Interviewer: Which surface does this nanobody cover on its target, the ribosomal silencing factor RsfS from Verrucomicrobiota?

The target sequence: MSTKTKAELKGEELLAICCKTLDDAKAENIVALDVRGVSSITNYLVLASALAEPHLRALRRDLDKALKDHKVKILGVDEGDFSGWAVVDAFDVMIHLFSPETRDTYKLEALWKDGVSVDVEKLLGA

The starting binder: QVQLVESGGGLVQVGGSLRLSCVVSGSFNDDDPIGWYRQAPGKRREMVADIISDGSAVYAGSVKGRFTISRDNAKKTSYLQMNNVKPEDTGVYYCRLLVFRFYWGQGTQVTVSS

Predicted complex (target, then binder):
Amino acid sequence: MSTKTKAELKGEELLAICCKTLDDAKAENIVALDVRGVSSITNYLVLASALAEPHLRALRRDLDKALKDHKVKILGVDEGDFSGWAVVDAFDVMIHLFSPETRDTYKLEALWKDGVSVDVEKLLGA
Amino acid sequence: QVQLVESGGGLVQVGGSLRLSCVVSGSFNDDDPIGWYRQAPGKRREMVADIISDGSAVYAGSVKGRFTISRDNAKKTSYLQMNNVKPEDTGVYYCRLLVFRFYWGQGTQVTVSS
Repeated sequence: MSTKTKAELKGEELLAICCKTLDDAKAENIVALDVRGVSSITNYLVLASALAEPHLRALRRDLDKALKDHKVKILGVDEGDFSGWAVVDAFDVMIHLFSPETRDTYKLEALWKDGVSVDVEKLLGA
Repeated sequence: QVQLVESGGGLVQVGGSLRLSCVVSGSFNDDDPIGWYRQAPGKRREMVADIISDGSAVYAGSVKGRFTISRDNAKKTSYLQMNNVKPEDTGVYYCRLLVFRFYWGQGTQVTVSS
């Protein structure tokens, strides 16, 4: 049961919404990291790949809609026009969307190897 | 919280050199990638250089070979060495965190004069 009026979404619930939205929209290589032990800025990072720039924009649009439908405040959106990198900041969860080339260049998930990997398949199957 | 403060801007002659600094305070992982961006009057902010967790750098084509990004983790500082500057390098230079991309500094002005 989900109720906005009685409690704010917990980090894992928000994380699941974000990952489900990306999976439904066919994002590839979805990685979720629990960074509470290594970051004071956000609780979770989500990284995902788009197939191409139009797909990246569609993923960002789908995330925006899903977050708004669940009444989640979006703190910021960074649209990297033709850069292959977009970011959605949903406070407890920060989502990075990449083209494959940009993801290979920046390798952000290797940065957070001390973070705890979250089992995305379990989030999606629950 | 994290704060970023840029410094080192100023007036520089065409062909000259200038070194910008970005001091990061607050919660900051030594390996967190940092980027430098710039904004010329009437233009959007554009990427200039990023330094990645393994110490390697990514440069915009317009500055490759002329600018060098580096970092000093003991001082929590990123540097942008600007050599052989051109008039098109004029603008406000900003540093930012790449993972937490909504944290920007307030900027430092670089003006290239002929």

Designer: It covers a patch of strands flanked by loops and helices. The binder's CDR3 lies across the target's Asp78, Val87 and His96, while CDR2 meets the target's Tyr106. Numbering is sequential along each chain, without an antibody scheme. All structures and outcomes here are computer predictions, and real binding may differ.

Interviewer: The first round changes the binder's arginine 101 to lysine, in CDR3. What happens?

Designer: The modelled interaction gets much stronger, and this becomes the parent, the design that further changes build on. Arg101 pairs with the target's Asp78 and lies against Trp85, Val87 and His96. Lys101 instead forms a salt bridge with Asp89 and touches Met94. The binder shifts, so the gain may reflect a better overall fit as well as the new charge pair.

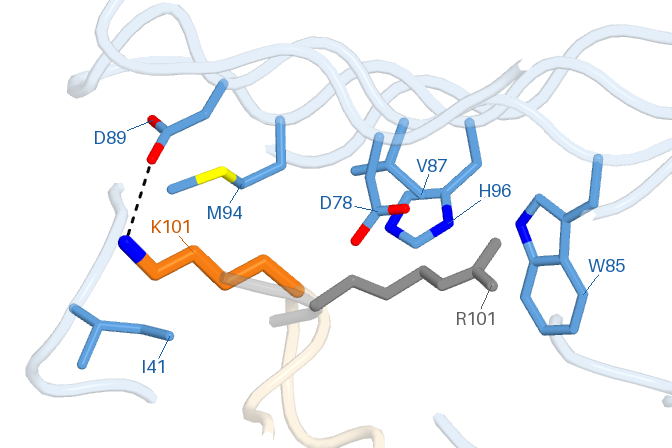
Arginine 101 to lysine near the target's Asp78, Asp89 and Met94, with the old side chain gray, the new one orange and target residues blue. In every panel, a dashed line is a polar contact in that particular model; the text counts only contacts that most of the models share.

Interviewer: What about leucine 98 to tyrosine, phenylalanine 100 to valine and phenylalanine 102 to arginine?

Designer: The modelled interface deteriorates sharply, with no reliable placement of the binder. In the parent, these CDR3 residues cover greasy target side chains, including Leu45, Trp85, Val87 and Trp112. Disturbing that cover is a plausible cause, but no single change can be blamed.

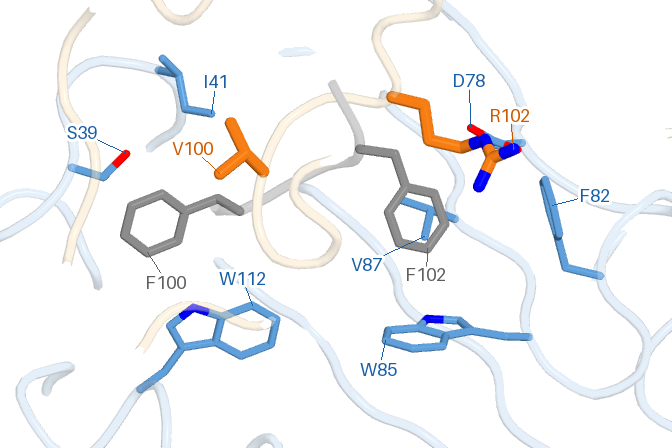
Phenylalanine 100 to valine and phenylalanine 102 to arginine, overlaid on the parent's pose near the target's Trp85 and Trp112.

Interviewer: And aspartate 32 to serine, leucine 98 to valine and phenylalanine 100 to tyrosine?

Designer: The modelled interface improves, and all three carry forward. Tyr100 adds a hydrogen bond to the backbone of the target's Val38 and reaches Ile41 and Thr42. The shorter Val98 keeps the target's Trp85 but releases Leu108 and Trp112. Position 32, in CDR1, only grazes the target either way. The credit belongs to the set.

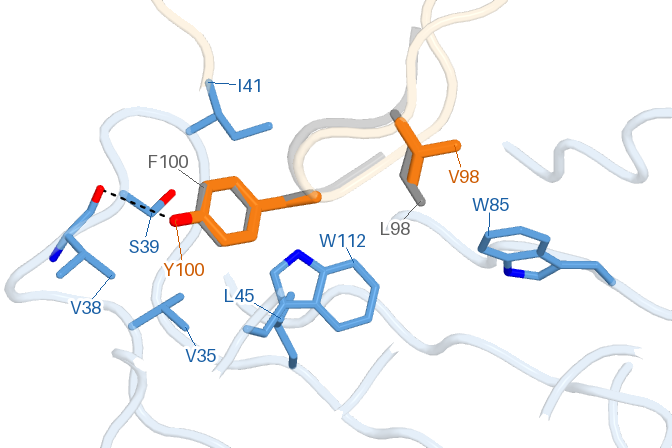
Phenylalanine 100 to tyrosine and leucine 98 to valine, with the target's Val38, Ile41 and Trp85.

Interviewer: Next come proline 33 to isoleucine, aspartate 50 to asparagine and phenylalanine 102 to glutamine.

Designer: The modelled interaction is far weaker, and no dependable pose emerges. The parent's Pro33 and Asp50 both contact the target's Tyr106, the aspartate through a hydrogen bond, while Phe102 rests on the target's Trp85 and Val87. Two contact areas are altered at once, and either could matter.

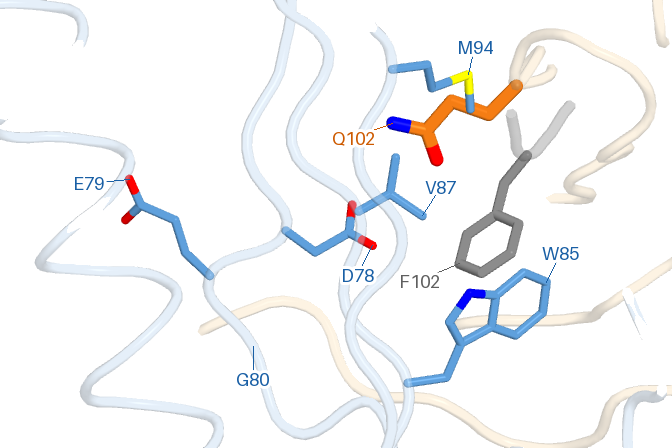
Phenylalanine 102 to glutamine beside the target's Asp78, Trp85 and Val87.

Interviewer: How does aspartate 31 to isoleucine fare alone?

Designer: It strengthens the modelled interaction and joins the parent. Asp31, in CDR1, hardly reaches the target, whereas Ile31 settles against the target's Leu111. A hydrocarbon side chain probably suits that leucine better than a charge does, even though the binder's Pro33 gives up its own contact there.

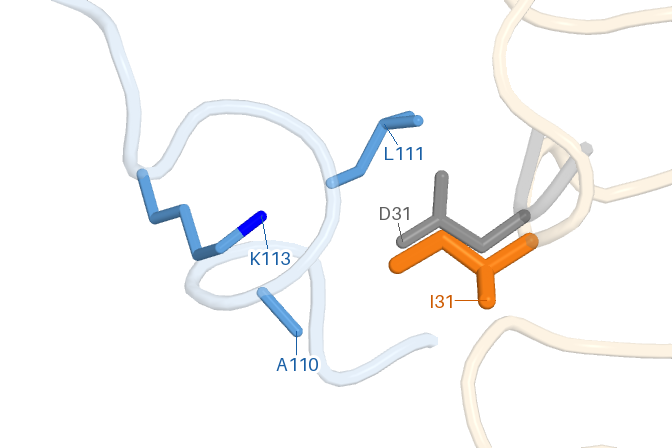
Aspartate 31 to isoleucine near the target's Ala110, Leu111 and Lys113.

Interviewer: Suppose we change aspartate 54 to serine, tyrosine 100 to leucine and phenylalanine 102 to leucine?

Designer: The modelled interface deteriorates severely, leaving the pose uncertain. Serine cannot make Asp54's salt bridge with the target's Lys107, and the leucines replace two well-packed rings. Their separate costs are unknown.

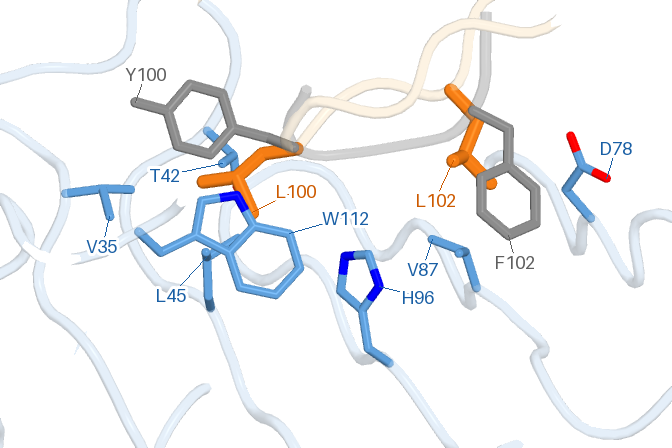
Tyrosine 100 and phenylalanine 102 to leucine, superimposed on the parent's pose with the target's Leu45, Val87 and Trp112.

Interviewer: What does isoleucine 52 to threonine do?

Designer: The modelled interaction stays about the same, so the parent keeps isoleucine. Thr52, in CDR2, retains contact with the target's Tyr106 and adds Thr105, while the binder's Ser53 gains a hydrogen bond to the target's Lys107 backbone. Either branched side chain seems adequate.

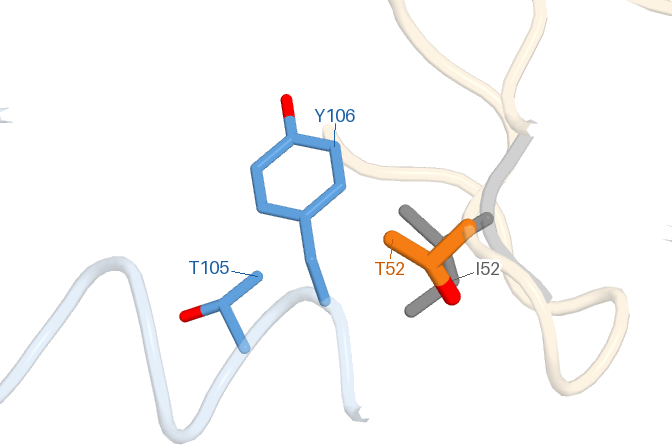
Isoleucine 52 to threonine beside the target's Thr105 and Tyr106.

Interviewer: And aspartate 50 to valine, isoleucine 52 to tryptophan and tyrosine 100 to histidine?

Designer: A much weaker modelled interaction results, without a trustworthy pose. Valine cannot supply Asp50's hydrogen bond to the target's Tyr106, and tryptophan may crowd that same ring. Histidine also replaces a broadly contacting tyrosine, so the cause remains open.

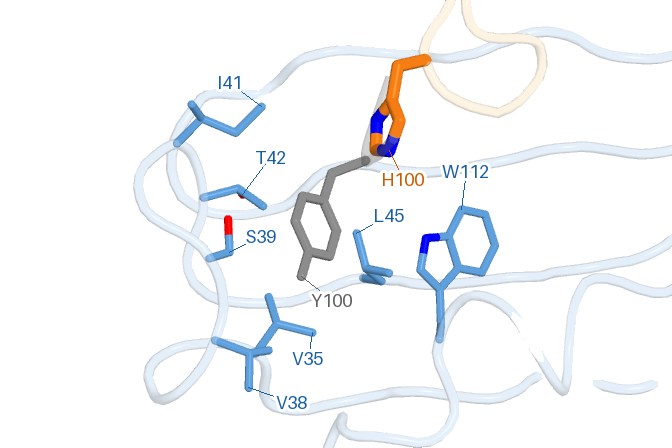
Tyrosine 100 to histidine, laid onto the parent's pose near the target's Val38, Ile41 and Trp112.

Interviewer: What about just tyrosine 100 to serine?

Designer: The modelled interface is essentially unchanged in quality, and the parent stays. Ser100 gives up the target's Val35, Val38, Ser39, Ile41 and Leu45, but still touches Trp112 and keeps the backbone hydrogen bond to His96. The binder's Tyr103 picks up Ile41. Despite its many contacts, the ring at 100 appears dispensable.

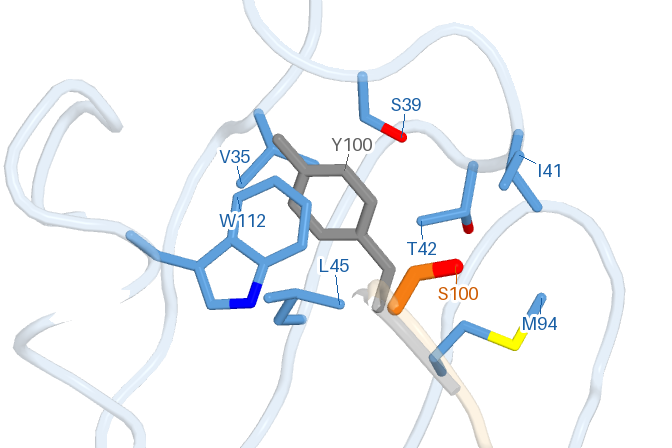
Tyrosine 100 to serine, with the target's Ile41, Leu45 and Trp112.

Interviewer: Now take isoleucine 52 to threonine, tyrosine 100 to phenylalanine and lysine 101 to leucine.

Designer: The modelled interaction weakens greatly, and the binder has no convincing position. Thr52 is tolerated alone, and Phe100 appears in an earlier parent. Suspicion therefore falls on Leu101, which cannot form lysine's salt bridge with the target's Asp89, though this round doesn't isolate it.

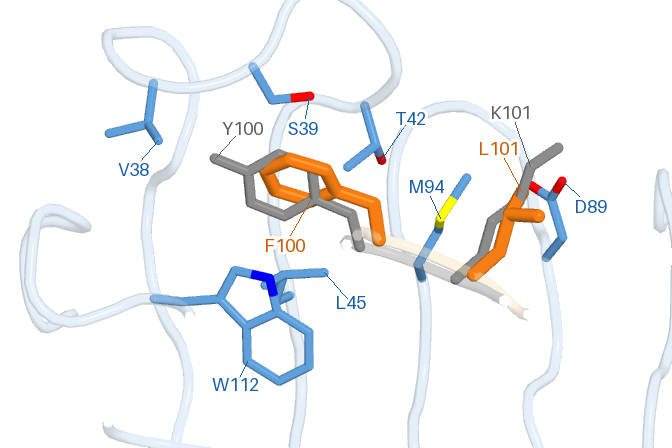
Tyrosine 100 to phenylalanine and lysine 101 to leucine near the target's Asp89, Met94 and Trp112.

Interviewer: How about valine 99 to methionine, tyrosine 100 to threonine and lysine 101 to leucine?

Designer: There is a large deterioration in the modelled interface. Leu101 still touches the target's Met94, but the Asp89 salt bridge is gone. Met99 loses valine's backbone hydrogen bond to the target's Trp112, and Thr100 covers less than tyrosine. This fits a need for lysine without proving it.

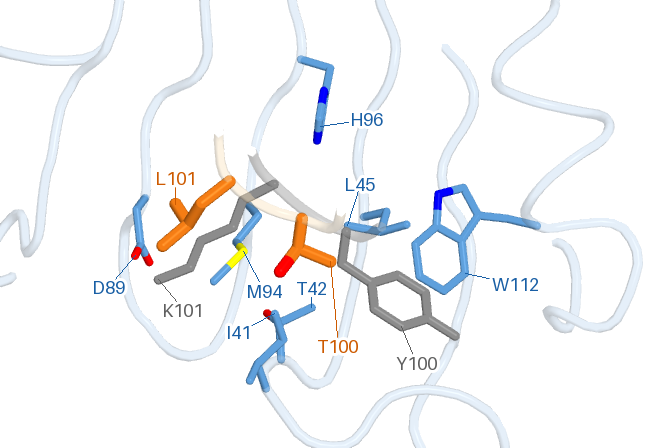
Tyrosine 100 to threonine and lysine 101 to leucine, with the target's Asp89, His96 and Trp112.

Interviewer: What follows from phenylalanine 102 to lysine by itself?

Designer: The modelled interaction gets far weaker. Phe102 lies against the target's Asp78, Gly80, Trp85 and Val87, whereas Lys102 merely brushes Leu75. The binder moves, losing contacts elsewhere too. The ring seems to anchor the pose in a way a flexible, charged chain cannot.

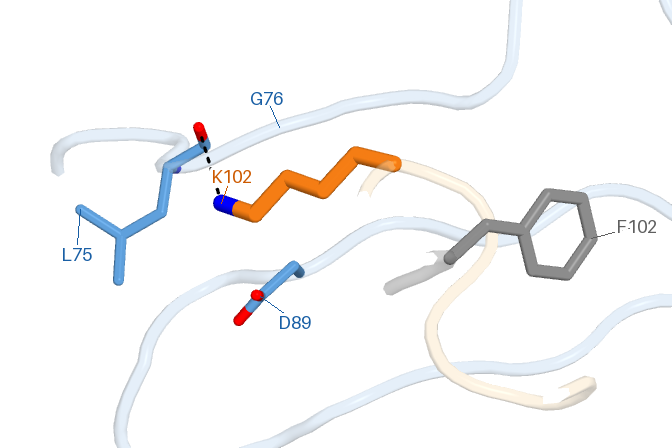
Phenylalanine 102 to lysine, with the old binder laid onto the new pose near the target's Leu75, Gly76 and Asp89.

Interviewer: And isoleucine 31 to serine, isoleucine 52 to proline and tyrosine 100 to phenylalanine?

Designer: Together they make the modelled interface deteriorate markedly. Ser31 largely lets go of the target's Leu111, and Phe100 lacks the hydroxyl that bonds to the target's Val38 backbone. Pro52 still meets the target's Tyr106, but might strain CDR2. Framework contacts with the target's Asp81 also disappear.

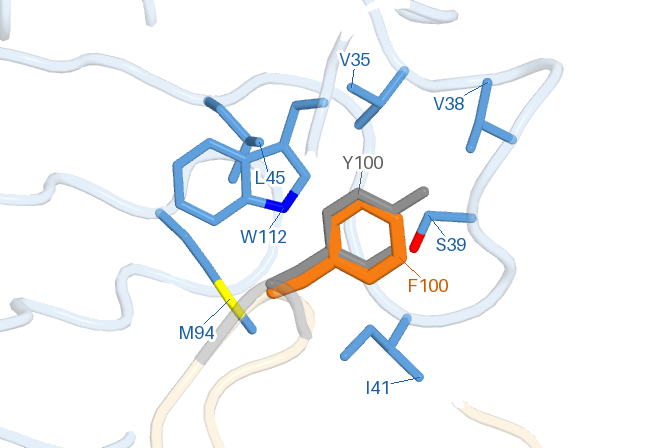
Tyrosine 100 to phenylalanine among the target's Val38, Leu45 and Trp112.

Interviewer: What happens with arginine 96 to leucine, at the base of CDR3?

Designer: The modelled interaction becomes much weaker. Arg96 only skims the target's Trp85 and Tyr106, and Leu96 gains contact with Phe82, so direct contacts don't explain it. Other contacts rearrange, with the binder's Pro33 leaving the target's Tyr106 and its Tyr37 leaving Asp81. Arginine may help position its neighbours.

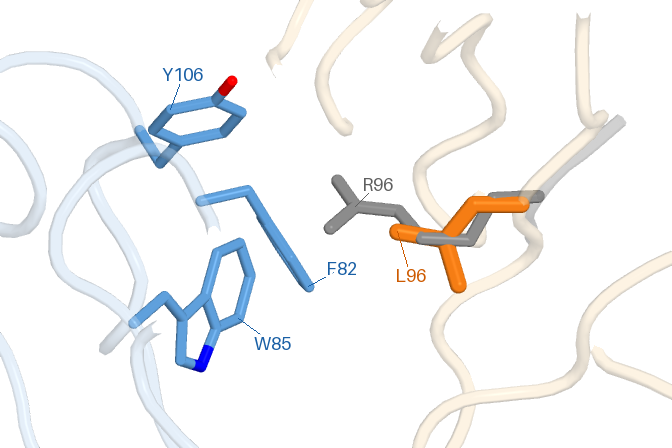
Arginine 96 to leucine near the target's Phe82, Trp85 and Tyr106.

Interviewer: Consider serine 53 to alanine, arginine 96 to phenylalanine and phenylalanine 102 to isoleucine.

Designer: The modelled interface deteriorates heavily. Phe96 reaches the target's Tyr106, while Ile102 keeps Trp85 and Val87 but trades Asp78 and Gly80 for Phe82. Position 53 stays peripheral. The framework again loses the target's Asp81, suggesting that new hydrophobic contacts don't make up for a disturbed fit.

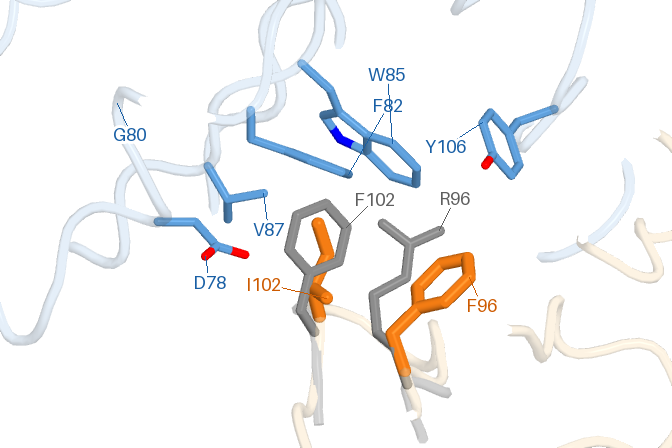
Arginine 96 to phenylalanine and phenylalanine 102 to isoleucine, with the target's Phe82, Trp85 and Tyr106.

Interviewer: What about asparagine 29 to serine, valine 58 to isoleucine and tyrosine 100 to glutamate?

Designer: The modelled interaction gets stronger, making this the new parent. Glu100 hydrogen-bonds to the target's Ser39, lies along Ile41, Thr42 and Trp112, and preserves the backbone bond to His96. The longer Ile58 reaches the target's Tyr106, while Ser29 eases away from Leu111. Glutamate and isoleucine could both contribute, but neither is isolated.

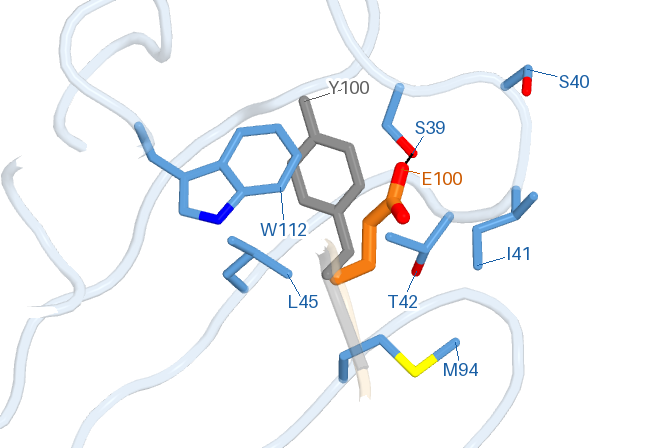
Tyrosine 100 to glutamate beside the target's Ser39, Ile41 and Thr42.

Interviewer: And then glutamate 100 to arginine?

Designer: That weakens the modelled interaction considerably. Arg100 keeps the backbone bond to the target's His96, but loses the Ser39 hydrogen bond and the packing against Thr42 and Trp112. Since serine manages with few contacts here, arginine's length or positive charge may be the trouble.

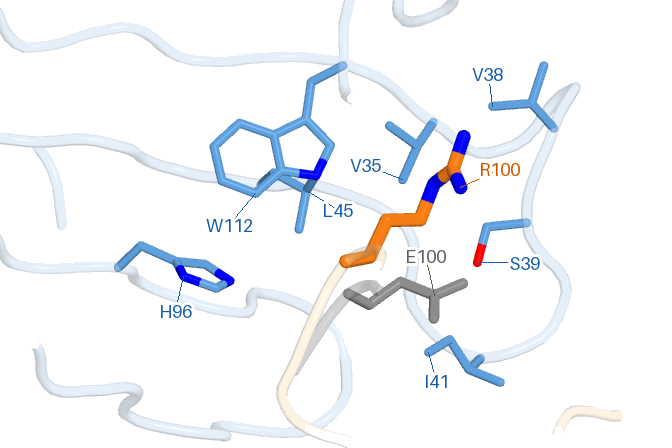
Glutamate 100 to arginine near the target's Ser39, His96 and Trp112.

Interviewer: How do serine 32 to arginine, serine 53 to histidine and phenylalanine 102 to tyrosine fare?

Designer: The modelled interface deteriorates substantially. Arg32 makes only glancing contact, and His53 adds the target's Lys107 and Leu111. Tyr102 gains a hydrogen bond to the target's Trp85 backbone but leaves Gly80. Lost contacts with the target's Asp81 and Trp112 may outweigh these gains, with no one change clearly responsible.

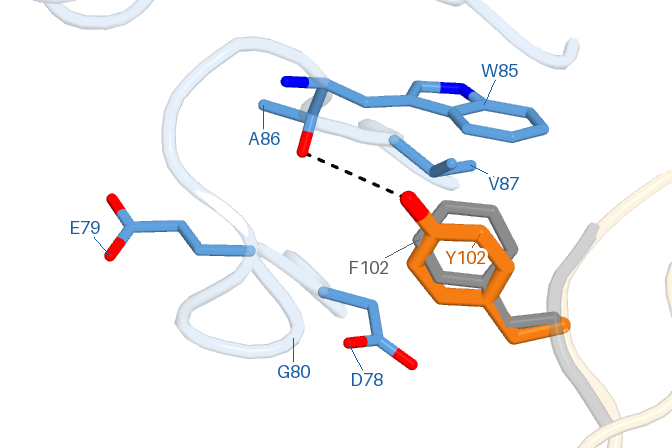
Phenylalanine 102 to tyrosine, with the target's Gly80, Trp85 and Val87.

Interviewer: Which design comes out best overall?

Designer: The parent carrying Ser29, Ile31, Ser32, Ile58, Val98, Glu100 and Lys101. Its modelled interaction is much stronger than the starting binder's, and its pose is predicted with confidence.

Its sequence: QVQLVESGGGLVQVGGSLRLSCVVSGSFSDISPIGWYRQAPGKRREMVADIISDGSAIYAGSVKGRFTISRDNAKKTSYLQMNNVKPEDTGVYYCRLVVEKFYWGQGTQVTVSS

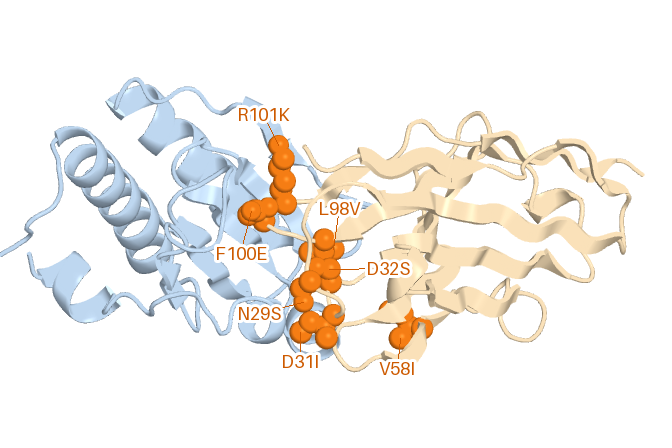
The final complex, with the target pale blue, the binder pale orange and side chains that differ from the start as orange spheres.

Interviewer: So what does this target want from a binder?

Designer: The predictions favor lysine at binder position 101, paired with the target's Asp89, and phenylalanine at 102, against Trp85 and Val87. They favor a hydrophobic residue at 31 for the target's Leu111, and keeping Arg96 despite its sparse contacts. In the best design, the binder's Asp50, Ile52 and Ile58 surround the target's Tyr106, with threonine also acceptable at 52. Binder position 100 accommodates tyrosine, serine or glutamate, each keeping the backbone bond to the target's His96.

The predictions argue against arginine at 100, lysine at 102 and leucine at 96, and less directly against leucine at 101. They also disfavor adding contacts at the expense of the framework's fit against the target's loop around Asp81.